An arginine sits on a strand of the target, a DUF6980 domain-containing protein from Methylosinus, with its positive charge flanked in sequence by leucines. A 78-residue minibinder pairs its third strand with that strand and lays a helix alongside.

Target: MQKRYLLRLKRDEFCCDHLYRVITDGSFLVYDDEKREFLVLRPYAESADQLDYCPWCASRMPASLNDAWYAAVEKSIPNFDEFSTPRAQIPLAFRSSAWWKKQKL

Starting binder: QSNISFLGYSILFIVVPVNEDGSDDEYIVVQKISPDGSRPATLTEEELQEILEKAKEWGESEELIKKVEKEAKKFLPQ

In silico complex, binder last:
Amino acid sequence: MQKRYLLRLKRDEFCCDHLYRVITDGSFLVYDDEKREFLVLRPYAESADQLDYCPWCASRMPASLNDAWYAAVEKSIPNFDEFSTPRAQIPLAFRSSAWWKKQKL
Amino acid sequence: QSNISFLGYSILFIVVPVNEDGSDDEYIVVQKISPDGSRPATLTEEELQEILEKAKEWGESEELIKKVEKEAKKFLPQ
């Protein structure tokens, strides 16, 4: 799992107060703003399960942008490798939610 | 808002309100997930500088960046 250091979280971007509080309180449920993913951490593993529905209000979570993120970054950086390419080489918009908000995805 | 140990991870989670009135409408969050749950997560000096640089590149106010720095410095190794 790649480290994530800095997030900008706005209440109106989440389906309900409970989800927002869980994300902002820190727990087993993490938000990846670059790929718009809600991830449930697995015990002792480097992977997580994607949350498809909010367990509190039952709203459908937005679709993951994982594949789109890699496709867009790979167009900008030929031979991009998530583990070896320095993060600073990734355009700033792709290091936050900006790239998908600009496209209104 | 601190270090927690969960399912073999250590999670550093620092929450800084964006609004000065303390409203919960918007937060800046520093989050680091470390795969070694037997030790509290810390920040390196390099990680701290990367966090501050990203906040500057986002165009965050100097006041907010200083708040983030003040809180995050508490988690540097002693």
């Amino acid at each position: 799992m790649q480290k994530r250091y800095l997030l900008r979280l706005k209440r109106d971007e989440f389906c309900c107060d409970h989800l927002y509080r869980v994300i902002t309180d820190g727990s087993f449920l993490v938000y990846d703003d670059e790929k718009r993913e809600f991830l449930v951490l697995r015990p002792y593993a480097e992977s997580a399960d994607q949350l498809d529905y909010c367990p509190w209000c039952a709203s459908r979570m937005p679709a993951s942008l994982n594949d789109a993120w890699y496709a867009a970054v790979e167009k900008s950086i030929p031979n991009f490798d998530e583990f070896s390419t320095p993060r600073a080489q990734i355009p700033l918009a792709f290091r936050s939610s900006a790239w998908w908000k600009k496209q209104k995805l | 808002q601190s270090n927690i140990s969960f399912l073999g991870y250590s999670i550093l989670f620092i929450v800084v309100p964006v609004n000065e009135d303390g409203s919960d409408d918007e937060y800046i969050v520093v989050q680091k997930i470390s795969p070694d749950g037997s030790r509290p997560a810390t920040l390196t000096e390099e990680e701290l500088q990367e966090i501050l640089e990203k906040a500057k590149e986002w165009g965050e106010s100097e006041e907010l960046i200083k708040k983030v720095e003040k809180e995050a410095k508490k988690f540097l190794p002693q």

The arginine is target R8, which forms salt bridges with binder E26 and E60. All structures and changes in binding here are computed predictions, unconfirmed by measurement. Each mutant is made from and compared with the working design, the best so far.

Q: Besides pairing with target R8, binder E26 in the third strand rests against target K10. What does E26K do?

A: Predicted binding is greatly reduced, and no reliable complex emerges. Reversing the charge probably turns attraction into repulsion beside two basic residues.

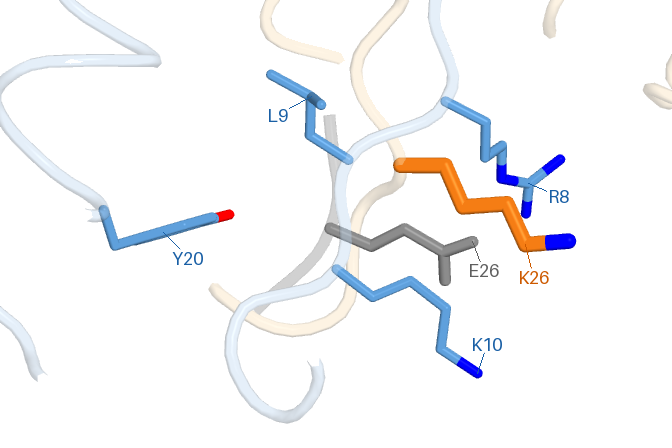
Binder mutation E26K, old side chain gray and new orange, with target R8, L9, K10 and Y20 in blue. Dashes in these pictures mark polar contacts in a single prediction; the description keeps to bonds found in a majority of the models.

Q: In the same binder strand, I28 touches target L6 and R8, while Q31 pairs backbones with target Y5 and touches target V30. Helix residue E57 meets target L92 and R95. How does I28Q/Q31W/E57M fare?

A: It scores far below the working design and cannot be placed with confidence. Lost hydrophobic contact at 28 or crowding at 31 could be responsible.

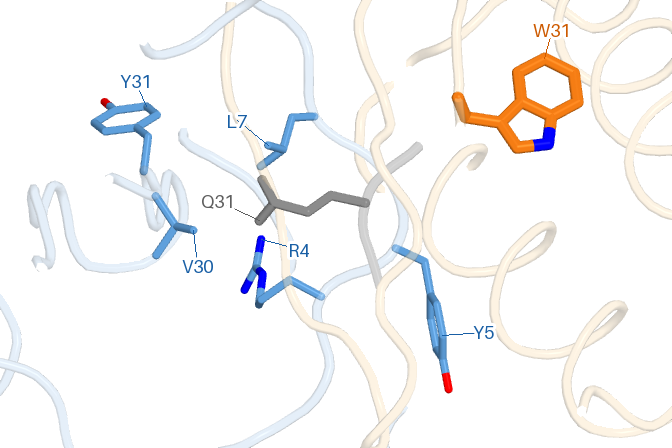
Q31W with target R4, Y5, L7 and V30.

Q: Binder loop residues L7 and D25 make backbone hydrogen bonds with target Y44 and R11 respectively, and L7 also touches target P43. Binder E57 forms a salt bridge with target R95. What about L7V/D25F/E57V?

A: The modelled interaction gets much weaker, leaving the pose uncertain. The new side chains may distort the loops, but their effects cannot be separated.

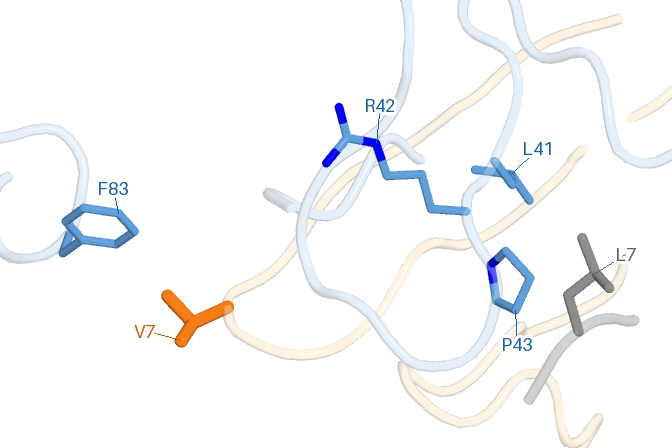
L7V with target L41, R42 and P43.

Q: Binder L7 lies against target P43, and loop residue V18 against target R8. Binder Y9, in the second strand, touches target L41 and hydrogen-bonds to the backbone of target R42 and A45. What follows from L7K/Y9F/V18P?

A: The combination is predicted to be very damaging, with no dependable pose. Phenylalanine lacks tyrosine's hydrogen-bonding hydroxyl and proline constrains a loop, so either may contribute.

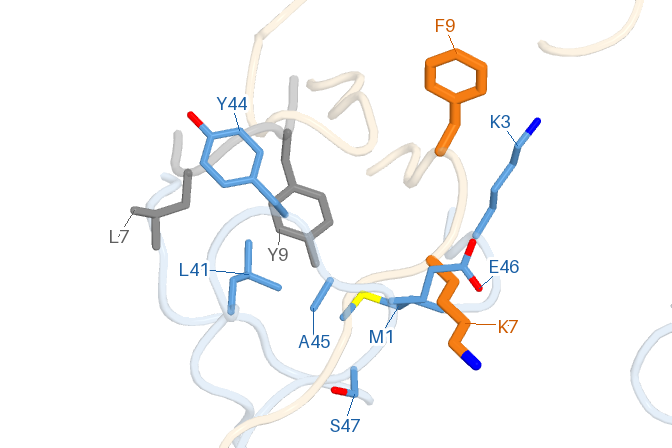
Y9F and L7K with target L41, Y44, A45 and S47.

Q: Binder Q31 contacts target Y5 and V30. Helix residue K54 hydrogen-bonds to the backbone of target L6 and R95, near target R4 and R87. What does Q31N/K54M do?

A: This mutant is predicted to bind more tightly and becomes the working design. N31 keeps the strand pairing, and M54 settles against target Y5 and L6. Removing a positive charge near arginines plausibly helps, though neither mutation is tested alone.

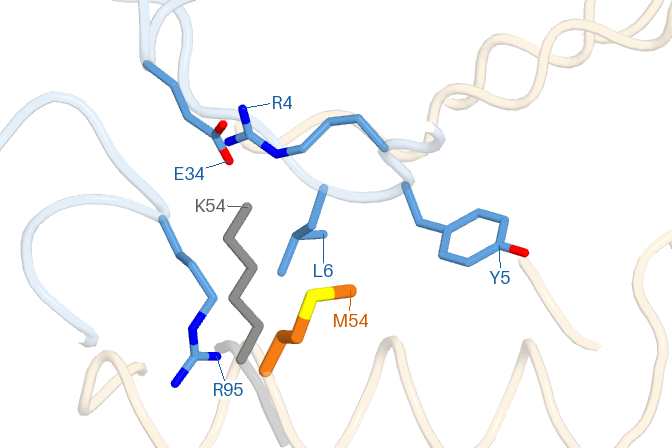
K54M with target R4, Y5, L6 and R95.

Q: Binder V18 touches target R8, and third-strand K32 now touches target Y5. How does V18L/K32Q compare?

A: Predicted binding is reduced. L18 still meets target R8, and Q32 hydrogen-bonds to target Q2 and R4. Binder Y9, however, loses its bond to target R42, so shifts elsewhere may outweigh the local gains.

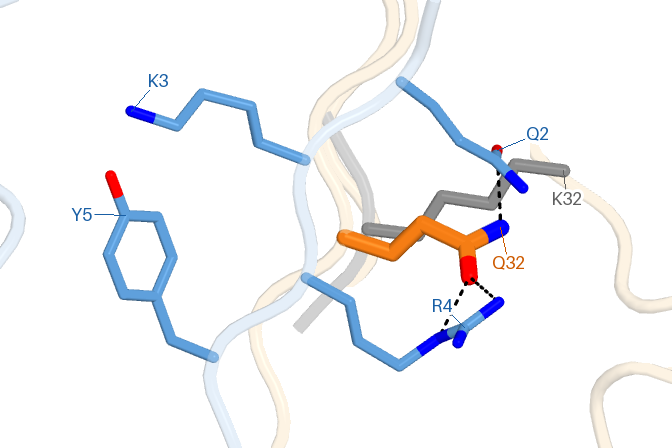
K32Q with target Q2, K3, R4 and Y5.

Q: Binder I33, in the third strand, leans on target L41, and helix residue E47 hydrogen-bonds to target Y5. What happens with I33L/E47L?

A: It is predicted to bind much more weakly, and no trustworthy arrangement is found. Leucine cannot supply glutamate's hydrogen bond, and its branching may fit poorly at 33.

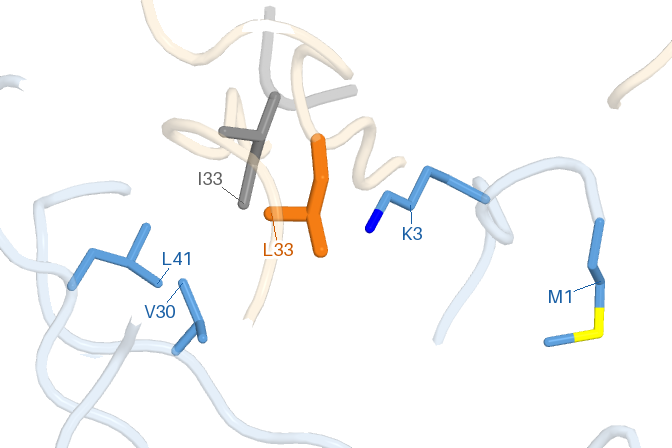
I33L with target M1, K3, V30 and L41.

Q: Binder Y27 pairs backbones with target L9 and covers target Y20 and T24, while loop residue E60 pairs with target R8. What about Y27K/E60D?

A: The modelled interaction gets weaker, and the binder sits differently. D60 retains the salt bridge, but K27 makes no lasting contact, which suggests that the missing ring is the larger cost.

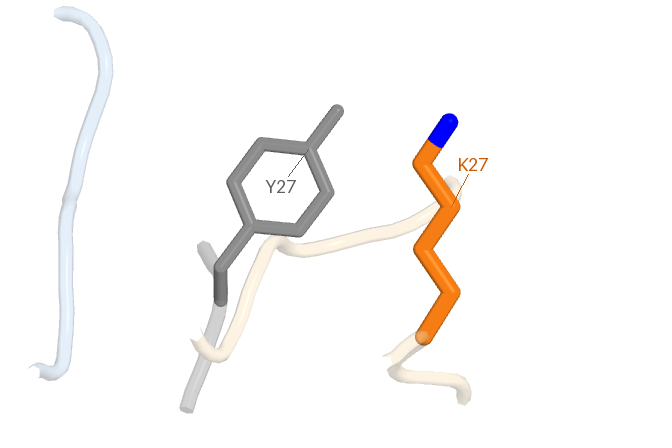
Y27K, shown without target residues.

Q: Binder F6, in the first strand, touches target F28. The backbones of binder loop residue D24 and strand residue N31 bond to target Y20 and Y5 respectively. How does F6Y/D24G/N31M fare?

A: It scores far below the working design. Without a credible pose the cause stays open, although glycine may loosen the loop leading into the pairing strand.

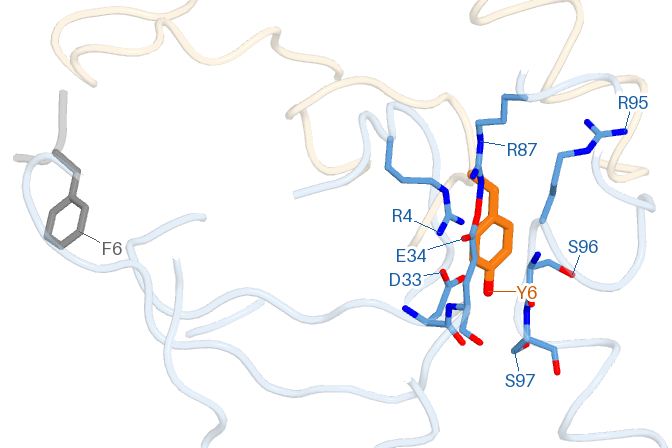
F6Y with target R4, D33, E34 and R95.

Q: Binder V18 sits against target R8. What does V18W do alone?

A: Predicted binding is sharply reduced, and the binder's placement becomes unreliable. A large indole probably crowds the arginine and its glutamate partners.

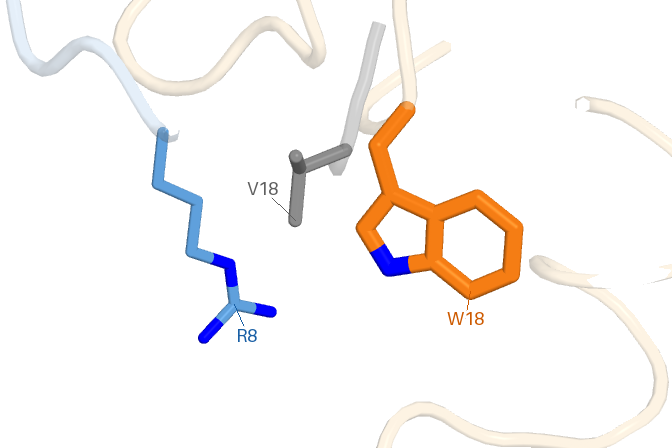
V18W with target R8.

Q: Binder V29 pairs backbones with target L7 and nestles against target L7 and L9. What does one more carbon, V29I, do?

A: The mutant is predicted to bind more weakly. I29 keeps the same contacts, while binder F13 leaves target I23 and binder P35 reaches target Q2. These contacts do not clearly explain the result.

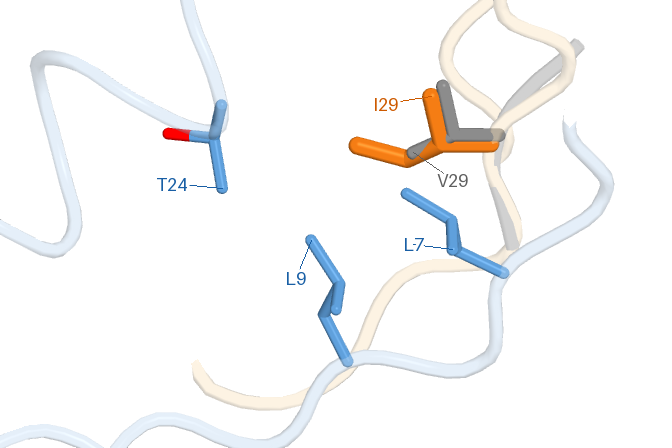
V29I with target L7, L9 and T24.

Q: Binder A55, in the helix, only grazes target L6. What follows from A55L?

A: Predicted binding is improved, and the mutation is carried forward. L55 now packs against target L6, and binder I28 regains contact with target R8. The longer hydrophobic side chain likely fills space that alanine leaves empty.

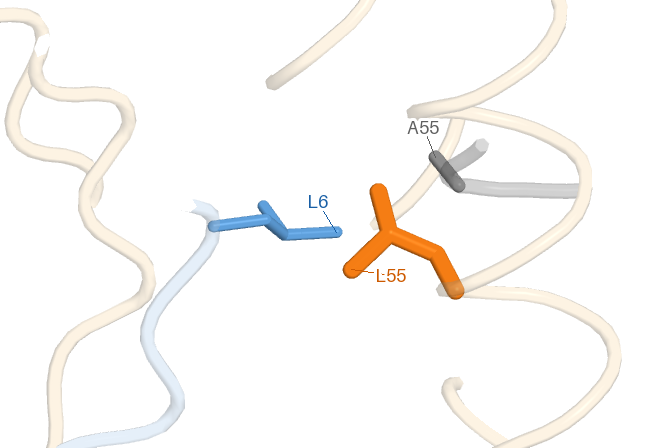
A55L with target L6.

Q: Binder L7 contacts target P43 and Y44, and binder E57 now touches just target L92. How does L7G/E57F compare?

A: It scores above the working design and replaces it. F57 spans target L92 and A93. G7 makes little contact, but neighbouring F6 now reaches target L41, R42 and P43. Broader helix packing, a more flexible loop or both may account for the gain.

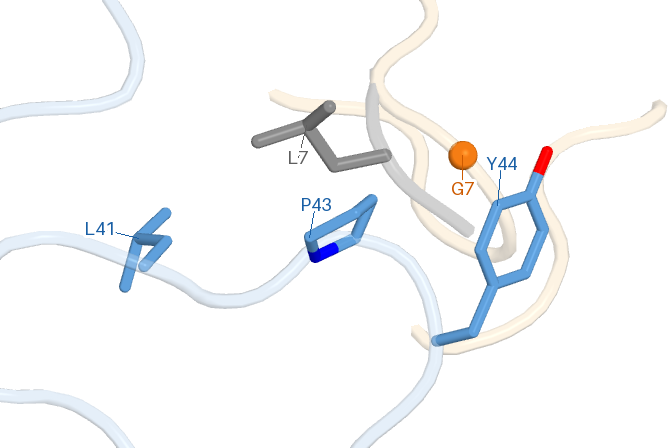
L7G with target L41, P43 and Y44.

Q: Binder E26 forms a salt bridge with target R8, and binder E47 now forms one with target R4. What about E26K/E47K?

A: The pair is predicted to be severely damaging, with no convincing complex. Both lysines would face arginines, so repulsion is the likely reason, as with E26K alone.

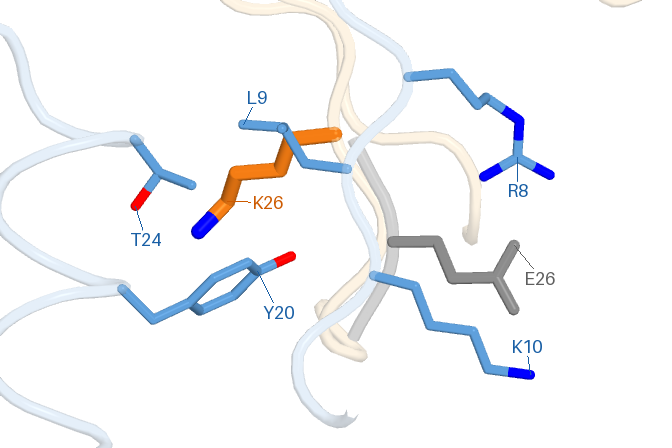
E26K with target R8, K10, Y20 and T24.

Q: Binder F6 touches target F28 and L41 through P43, second-strand F13 covers target G26 and S27, and loop residue P35 meets target Q2. What does F6Y/F13N/P35N do?

A: The modelled interaction gets stronger, and all three mutations are kept. Each new residue hydrogen-bonds to the target's backbone: Y6 to L41, N13 to T24 and D25, and N35 to M1. These bonds plausibly help together. F6Y also appears in F6Y/D24G/N31M, so that earlier loss probably reflects its companions or its different background.

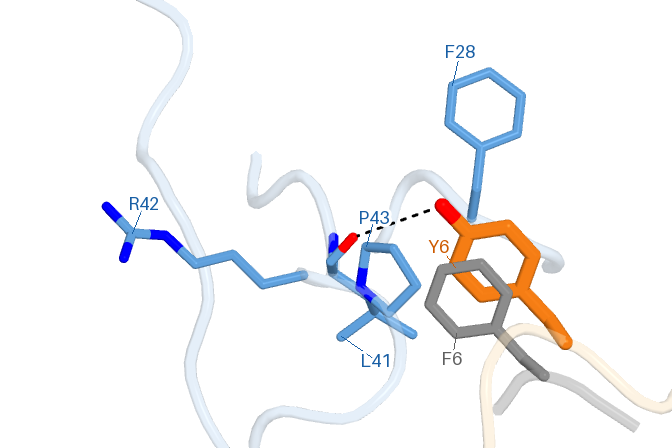
F6Y with target F28, L41, R42 and P43.

Q: Binder Y9 bonds to the backbone of target R42, A45 and S47, binder V29 touches target L9, and helix residue E50 pairs with target R4. How does Y9A/V29G/E50N fare?

A: It is predicted to bind far more weakly. A9 and N50 have no persistent contacts, and G29 keeps only its backbone pairing with target L7. The losses of hydrogen bonds, packing and a salt bridge probably add up.

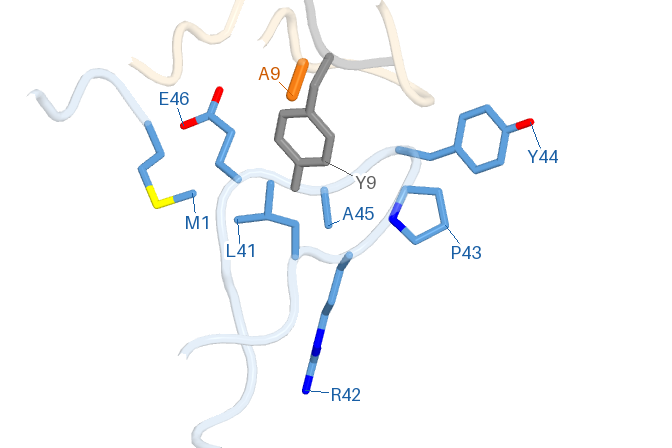
Y9A with target L41, R42, P43 and A45.

Q: Binder I11, in the second strand, touches target S27. Helix residue W58 lies against target L6, L7 and R8 and hydrogen-bonds to target S96. What happens with I11Y/W58Q?

A: Predicted binding is reduced. Y11 adds contacts with target F28 and L41, but binder Y6 loses its hold on L41, and Q58 merely brushes target L6 and S96. Both the missing indole and competition between tyrosines may matter.

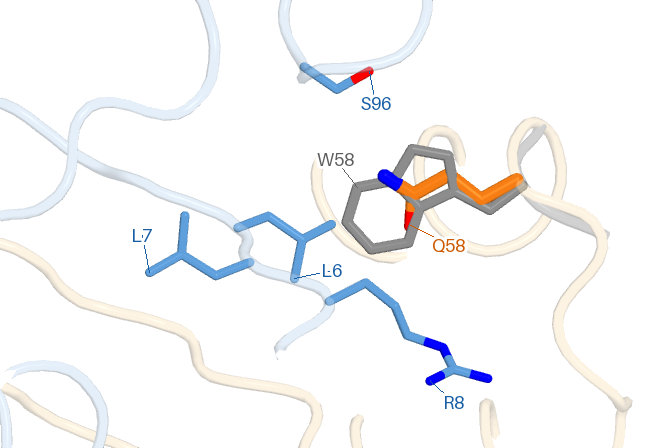
W58Q with target L6, L7, R8 and S96.

The best design overall carries F6Y/L7G/F13N/Q31N/P35N/K54M/A55L/E57F. It has a confidently modelled interface and is predicted to bind much more tightly than the starting binder.

Final binder: QSNISYGGYSILNIVVPVNEDGSDDEYIVVNKISNDGSRPATLTEEELQEILEMLKFWGESEELIKKVEKEAKKFLPQ

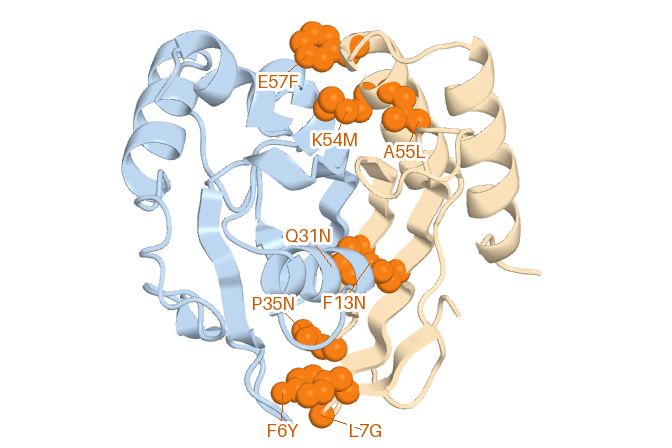
The final complex, with the target pale blue, the binder pale orange and side chains that differ from the start as orange spheres.

The predictions favor a binder whose strand pairs backbones with target L9, L7, Y5 and K3 through positions 27, 29, 31 and 33. These carry an aromatic ring, a compact valine, a small amide and an isoleucine. Acidic side chains face the target's arginines, with binder E26 and E60 at R8 and binder E47 and E50 at R4.

On the binder's helix, the predictions favor large hydrophobic residues: M54, L55 and W58 around target L6, and F57 over target L92 and A93. Where the target's backbone is exposed, they favor hydrogen-bonding side chains, with tyrosines at binder positions 6 and 9 and asparagines at 13 and 35. Many of these preferences rest on mutations made together.

The clearest things to avoid are a positive charge at binder position 26, a bulky residue at 18 and even the step from valine to isoleucine at 29. The combined mutants also argue against giving up binder Y9, Y27 or W58.